Client: A lone phenylalanine lies among the alanines, leucines and methionines of the site on my target, a putative nucleic acid-binding PIN domain protein from Nitrosomonadales.

Target sequence: MPAKAFIDTNIVIYSLGPNSAKATLAAPLFADHPTISTQVLSETANVARKKLAMPLSEIGKLLAMLEATCRVEIVTPATMHRALDISGRHGFSWFDSLIVASALEAGCDALYTEDLQHGQVLEGKLTVTNPFSV

Starting minibinder, 92 residues: MSIIDKLFFKHFLNLMEELKNTKPETIEKGITKKEFRKYAKKQLKKYAKKFKKDLEEEGIKNPDKIAKEQFEELVQPHIEGLIHYIFPNEKD

Computed backbone of the complex, before any changes:
């Protein structure tokens, strides 16, 4: 595995469920203390509440667990300006551009996500990896 | 979310919270990373049994297999990540 990996929201969600196909591929990524961001925490909480109907007390435990098991990059105004540059160069959606900006600011070598093209190398540094790509 | 998923999350998150909250005592008592990993494996099996019992109560088929193959195997990587939280620069 790359030395520093950034994990996108969908991968976090798959790692937590008993859906054995995707969970089996996503869960191992968390053994090496990967990086997420405050955006990923926020999106995870929203999905847990709206899509999974998770009680607020369990969402609190989930967020605390992710904060303990992952490095958490803070999305700042500087992150947002970098995302504007990324959006302009690559045409990504705003939220995808923020994820890429956060991964680059964290110094990550890999971005694990379903939503960008597998194998794409961004900014000469960041390799997009879809762990479910066949 | 299925009933199996709800029961999985309940026990997974309770286990991770319990293990996370042992950090002050672990540090105070000088528990090693290897000793903690053994304890965490014991607690993983304990929570897998709680999950299995809930599956049996709901009438779910193959509760032993589900608890072993879905709970124990899927939770173990997250426990390894948590070990890093408790022992951030220690080696075995």
């Amino acid at each position: 595995m790359p030395a520093k990996a950034f994990i996108d929201t969908n991968i976090v969600i798959y790692s937590l469920g008993p859906n054995s196909a995707k969970a089996t591929l996503a869960a191992p990524l968390f053994a090496d203390h990967p990086t997420i961001s405050t955006q990923v925490l926020s999106e995870t909480a929203n999905v847990a509440r709206k899509k999974l109907a998770m009680p607020l007390s369990e969402i609190g435990k989930l967020l605390a667990m992710l904060e303990a098991t992952c490095r958490v990059e803070i999305v700042t105004p500087a992150t947002m300006h970098r995302a504007l540059d990324i959006s302009g160069r690559h045409g990504f959606s705003w939220f995808d551009s923020l994820i890429v900006a956060s991964a680059l600011e964290a110094g990550c070598d890999a971005l694990y996500t379903e939503d960008l093209q597998h194998g794409q190398v961004l900014e000469g540094k960041l390799t997009v990896t879809n762990p479910f790509s066949v | 979310m299925s009933i199996i998923d709800k029961l999985f999350f309940k026990h997974f998150l309770n286990l991770m919270e319990e293990l996370k909250n042992t950090k002050p005592e672990t540090i105070e008592k000088g528990i090693t990373k290897k000793e903690f990993r053994k304890y965490a494996k014991k607690q993983l099996k304990k929570y897998a049994k709680k999950f299995k019992k809930d599956l049996e109560e709901e009438g779910i088929k193959n509760p032993d297999k589900i608890a072993k193959e879905q709970f124990e195997e899927l939770v173990q990587p997250h426990i390894e990540g948590l070990i890093h939280y408790i022992f951030p620069n220690e080696k075995d």

Consultant: All structures and outcomes here are computed, and none is confirmed by experiment. Each variant is built on and compared with the baseline, the best design so far.

Client: In the binder's third helix, Q70 rests on target P18, H78 touches F30 and hydrogen-bonds to the S15 backbone, and H84 meets H33. Say what Q70R+H78F+H84K does to the interaction.

Consultant: It is predicted to tighten it, and this variant becomes the baseline. R70 hydrogen-bonds to the target backbone at L16, G17 and N19. F78 lies against L16, F30 and M65, and K84 adds a salt bridge to D32. A greasy ring among greasy residues and a positive charge beside an acid both make sense, but the credit cannot be divided.

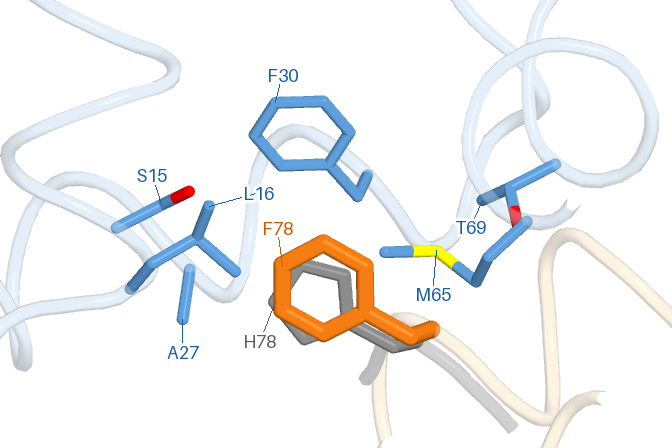
H78F near target L16, F30 and M65, with the old side chain gray, the new one orange and target residues blue. Only one of the repeated predictions is pictured each time, with dashes for its possible hydrogen bonds; the text follows the consensus of the predictions, so the two can differ.

Client: Binder F9 contacts target L16 and M54, G81 makes a backbone hydrogen bond to H33, E69 grazes N19, and L82 brushes A68 and T69. Up, down or flat after F9S+E69D+G81T+L82M?

Consultant: Sharply down in the prediction, with no reliable placement of the binder. Serine probably gives up hydrophobic contact, while threonine may crowd the spot where glycine approaches the target.

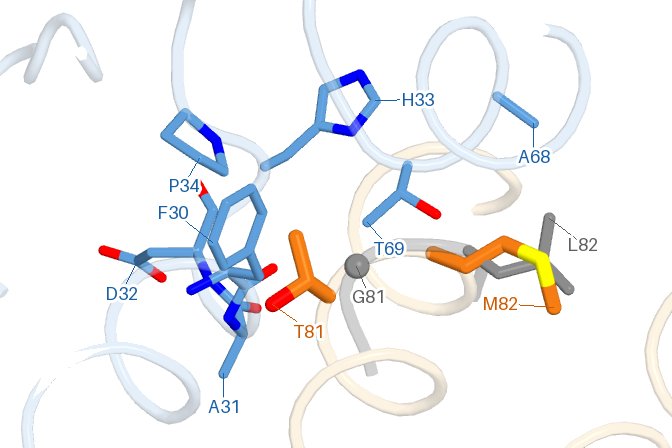
G81T+L82M laid onto the baseline's pose near target H33, A68 and T69.

Client: Binder I3 and P24 make no lasting contact, R70 holds the target's L16 to N19 stretch, and F78 meets L16, F30 and M65. Does I3T+P24E+R70E+F78H do anything to binding?

Consultant: Yes, it greatly weakens predicted binding. E70 keeps only N19, and H78 only F30. Glutamate cannot donate hydrogen bonds as arginine does, and histidine likely suits the oily patch less well.

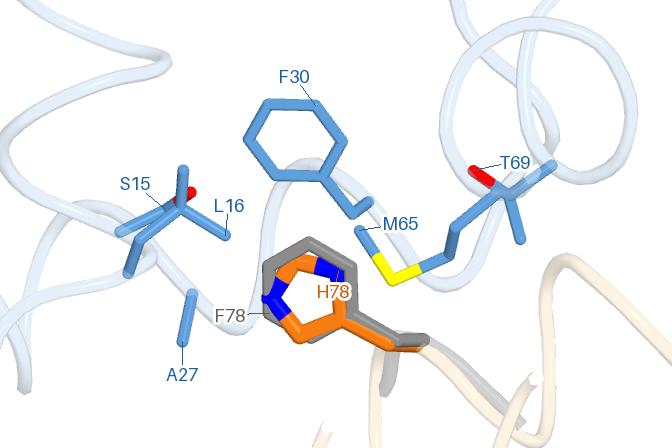
F78H near target L16, F30 and M65.

Client: Binder F9 sits on target L16 and M54, E17 pairs with K61, E80 touches A31, and K84 pairs with D32. Will F9Y+E17R+E80D+K84H bind worse?

Consultant: Yes, it is expected to be far worse. Y9 adds a hydrogen bond to the L16 backbone and D80 keeps A31, but R17 puts a positive charge beside K61, and H84 loses D32. The broken salt bridges are the likeliest cause.

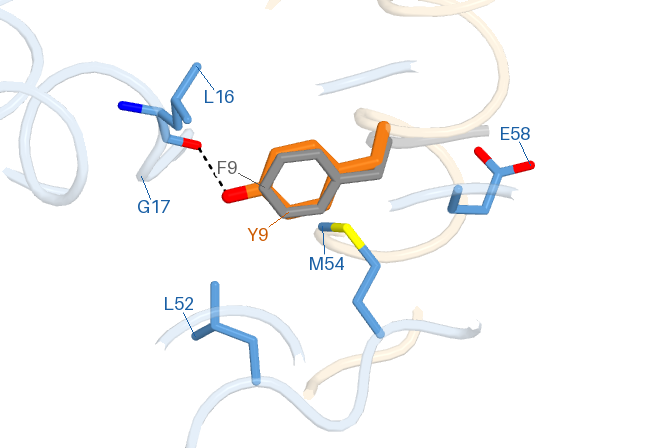
F9Y near target L16, L52 and M54.

Client: Binder R70 bonds to the target backbone, L74 covers A23, and G81 bonds to H33. Does R70K+L74Q+G81H bind more tightly than the baseline?

Consultant: No, modelled binding is much weaker, and the pose is too uncertain to read. Lysine keeps the charge without arginine's broad hydrogen-bonding head, glutamine makes a hydrophobic contact polar, and histidine may not fit in glycine's place.

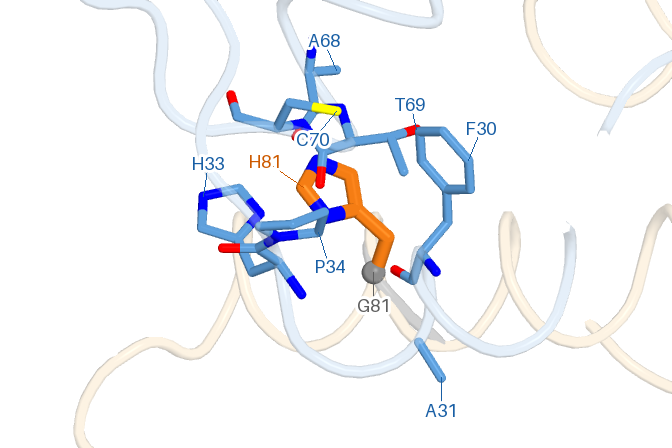
G81H laid onto the baseline's pose near target F30, H33 and T69.

Client: In the binder's first helix, I4 has no regular partner, F8 skims target L16, and F9 contacts L16 and M54. What does I4L+F8Y+F9Y do?

Consultant: Nothing notable; the predicted interaction holds and the baseline stays. L4 and Y8 remain peripheral. Y9 keeps its partners, reaches L52 and hydrogen-bonds to the L16 backbone. Preserving the rings seems to preserve the fit.

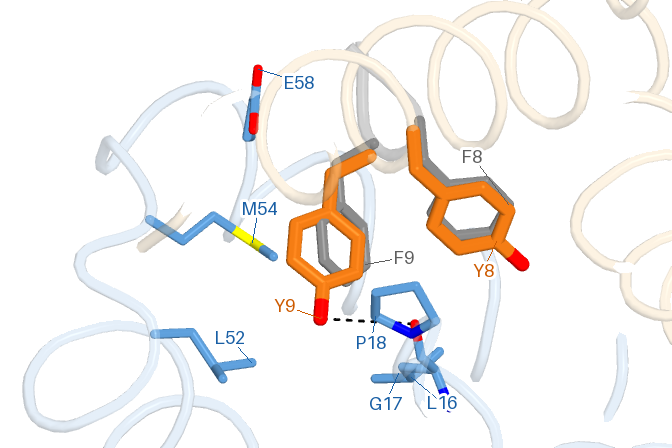
F8Y+F9Y near target L16, P18, L52 and M54.

Client: Binder L74 lies on target A23, E80 on A31, and K84 against D32 and H33. Which way does binding go with L74E+E80N+K84L?

Consultant: Well down, by prediction. E74 only grazes N19, A23 and A27, while N80 keeps A31. L84 still touches D32 and H33 but cannot form a salt bridge. That loss and the charge beside A23 could both contribute.

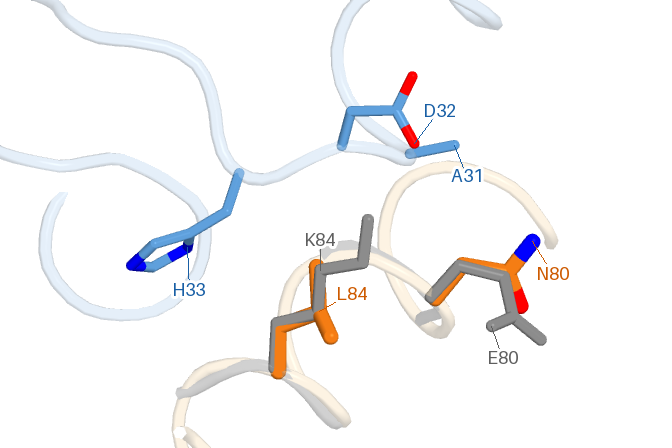
E80N+K84L near target A31, D32 and H33.

Client: Binder F8 skims target L16, E17 pairs with K61, and L82 brushes A68 and T69. Has F8M+E17K+L82V any effect?

Consultant: Yes, computed binding falls steeply, leaving no dependable pose. Lysine facing target K61 would turn attraction into repulsion, as arginine presumably does, though the other substitutions may add to it.

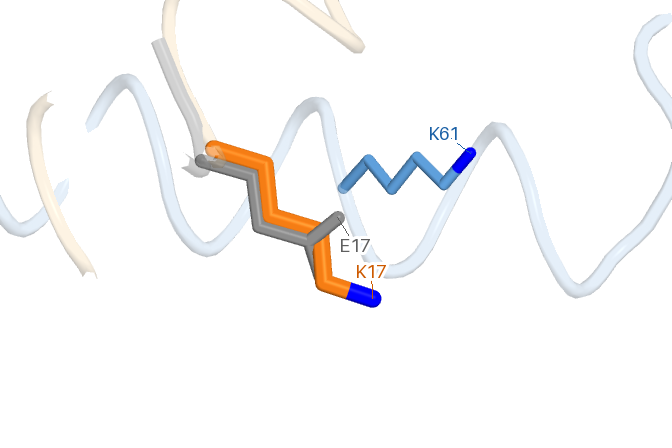
E17K near target K61.

Client: Binder E69 grazes target N19, F78 meets L16, F30 and M65, and E80 touches A31. Is E69A+F78M+E80K a worse binder?

Consultant: Yes, much worse in the prediction. A69 makes no lasting contact, K80 keeps A31, and M78 holds F30 and M65 but loses L16. A flexible chain may fill this patch less well than a flat ring.

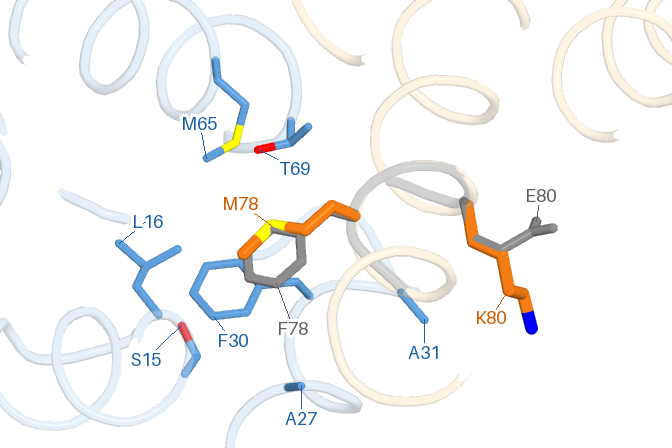
F78M+E80K near target L16, F30, A31 and M65.

Client: Binder D5, K10 and E69 lightly touch target P18, E58 and N19, respectively, and F78 occupies the F30 patch. Is binding tighter with D5L+K10E+E69D+F78A?

Consultant: No, it is predicted to be far weaker, with no trustworthy pose. Alanine would leave the ring's space empty, and E10 may repel target E58.

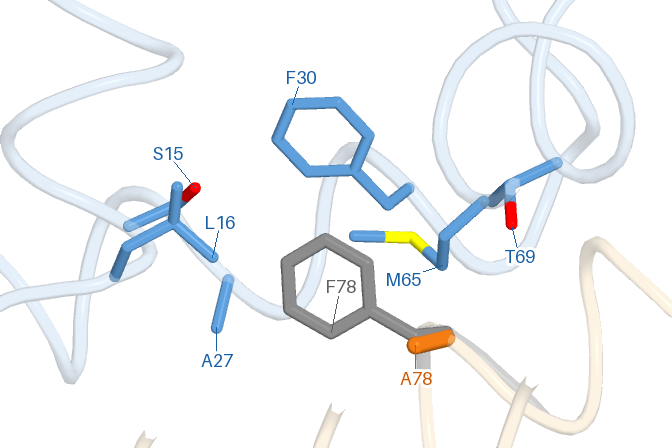
F78A laid onto the baseline's pose near target L16, F30 and M65.

Client: Binder L13 spans target E58, K61 and L62, E69 grazes N19, and L74 covers A23. How does L13V+E69G+L74V affect the interaction?

Consultant: It loosens the modelled interaction greatly. V13 loses E58, G69 has no steady partner and V74 keeps A23, while R70 slips off P18. These modest changes hardly explain so large a drop. Valine and glycine favor helices less than the residues they replace, which may matter.

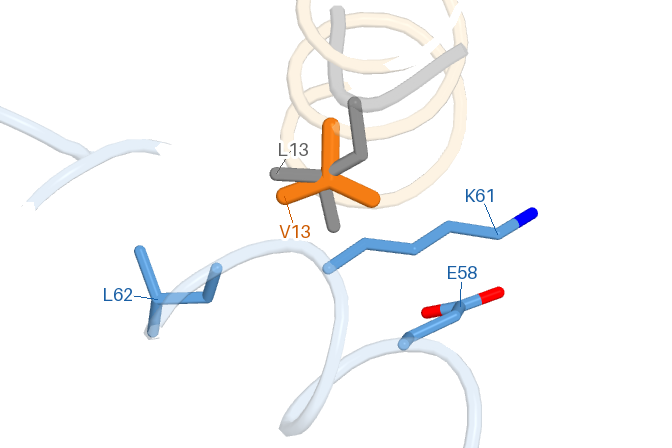
L13V near target E58, K61 and L62.

Client: Binder R70 holds the target backbone, L74 covers A23, and P77 nestles against A27, P28 and A31. Up, down or flat for R70E+L74F+P77A?

Consultant: Far down, as computed, and no convincing pose emerges. Glutamate again removes arginine's hydrogen-bond donors. Phenylalanine may be too bulky beside A23, and alanine may lose proline's close fit.

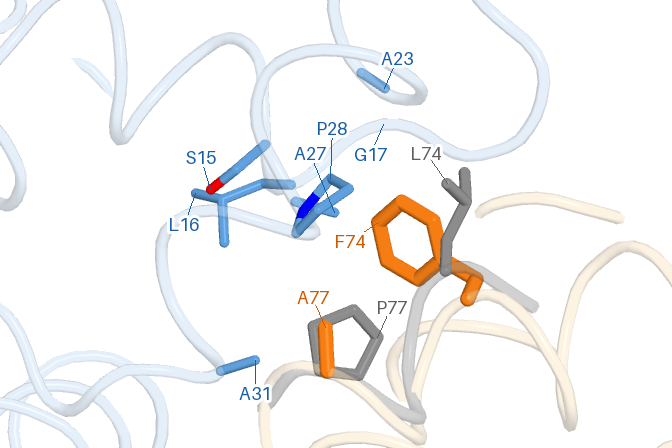
L74F+P77A laid onto the baseline's pose near target A23, A27, P28 and A31.

Client: Binder F12 contacts target L16 and M65, R70 bonds along L16 to N19, and F78 meets L16, F30 and M65. Does F12M+R70M+F78V change binding?

Consultant: Yes, it is predicted to weaken it severely. M12 and V78 both lose L16, and M70 merely rests on P18 without hydrogen bonds. Hydrophobicity alone seems a poor replacement for the rings and the arginine.

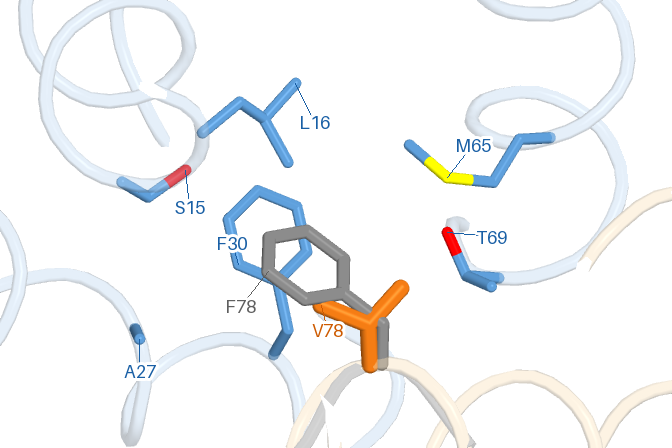
F78V near target L16, F30 and M65.

Client: Binder F9 sits on target L16 and M54, N14 hydrogen-bonds to K61, L15 has no regular partner, and R70 holds the backbone. Should I expect worse binding from F9Y+N14D+L15V+R70Q?

Consultant: Yes, worse, though the predicted drop is smaller than the earlier ones. Y9 bonds to the L16 backbone, D14 forms a salt bridge with K61, and V15 stays out of contact. Q70 keeps P18 and N19 but loses the bonds to L16 and G17, which plausibly outweighs the gains.

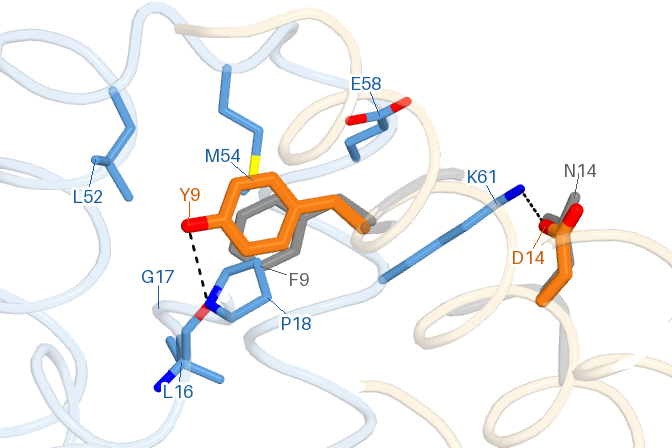
F9Y+N14D near target L16, M54 and K61.

Client: Binder F9 and F78 both touch target L16, with M54 and F30 among their respective partners, and N14 bonds to K61. Does F9R+N14E+F78D bind more tightly?

Consultant: No, expected binding is far weaker, and the binder finds no settled position. E14 could suit K61, but charges replacing both rings are probably costly against hydrophobic surfaces.

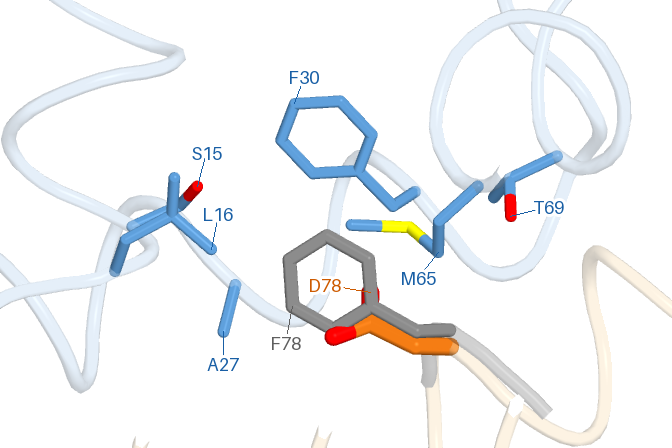
F78D laid onto the baseline's pose near target L16, F30 and M65.

Client: Binder I4 and the loop residue N62 make no lasting contact, F8 skims target L16, and Y85 rests on A68. What happens with I4L+F8Y+N62V+Y85N?

Consultant: The predicted interaction tightens, and this becomes the baseline. L4 and Y8 settle on P18, while V62 has no steady partner. N85 touches H33 and A68 and hydrogen-bonds to the A68 backbone. R70 shifts to bond with T24 and the backbone of P18 and S20, and F78 leaves L16. I4L+F8Y gives no gain alongside F9Y, so N85's bond is a tempting explanation, but no variant isolates it.

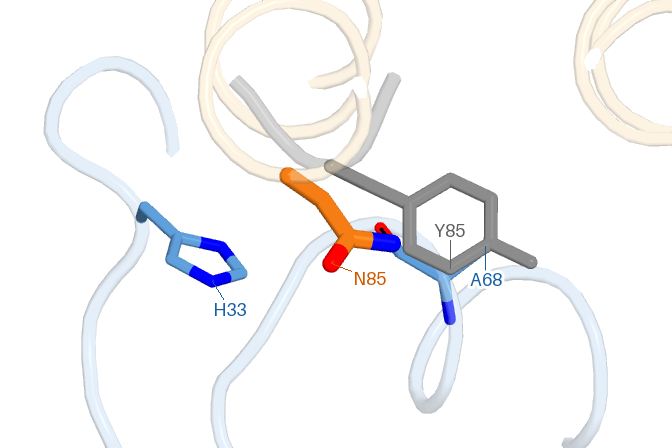
Y85N near target H33 and A68.

Client: Binder F9 contacts target L16 and M54, T26 has no regular partner, and E73 grazes T24. Where does F9Y+T26V+E73K take binding?

Consultant: It is flat in the prediction, so the baseline stays. Y9 adds P18 and its bond to the L16 backbone, while V26 and K73 make no steady contact. The hydroxyl again appears tolerated without a clear benefit.

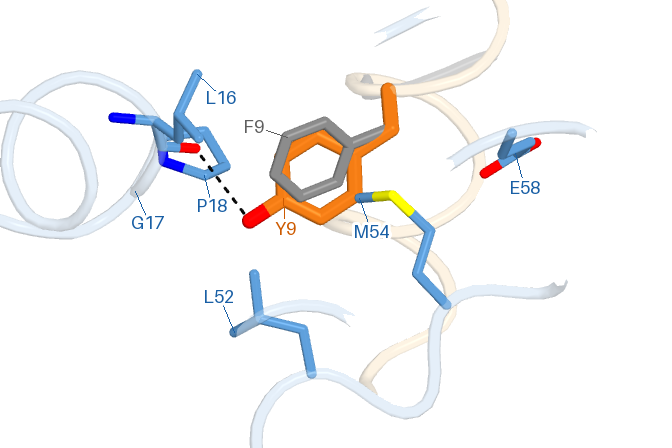
F9Y near target L16, P18 and M54.

Client: Which design is best overall?

Consultant: The one carrying Q70R+H78F+H84K and I4L+F8Y+N62V+Y85N. It has a confidently modelled interface and is predicted to bind far better than the start.

Final sequence: MSILDKLYFKHFLNLMEELKNTKPETIEKGITKKEFRKYAKKQLKKYAKKFKKDLEEEGIKVPDKIAKERFEELVQPFIEGLIKNIFPNEKD

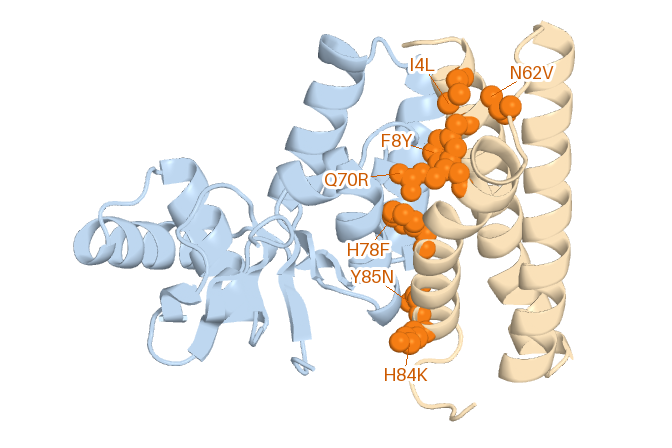
The whole final complex, with the target pale blue, the binder pale orange and side chains that differ from the start as orange spheres.

Client: So what does this target want from a binder?

Consultant: The predictions favor a hydrophobic center with well-matched polar edges, although substitutions always come in groups, so each preference is an inference. In the binder's first helix, they favor phenylalanine or tyrosine at 9 and phenylalanine at 12 over target L16, M54 and M65, with leucine at 13 against L62. In the third helix, they favor phenylalanine at 78 by target F30 and M65, leucine at 74 on A23, proline at 77 and glycine at 81.

Around that center, they favor binder R70 donating hydrogen bonds near the target's P18 loop, E17 facing K61 and K84 facing D32. Binder L4 and Y8 on target P18, and N85 at the A68 backbone, may help too. They argue against a positive charge at binder position 17, losing the one at 84, replacing R70, adding bulk at 81, and putting small or charged side chains in the hydrophobic center.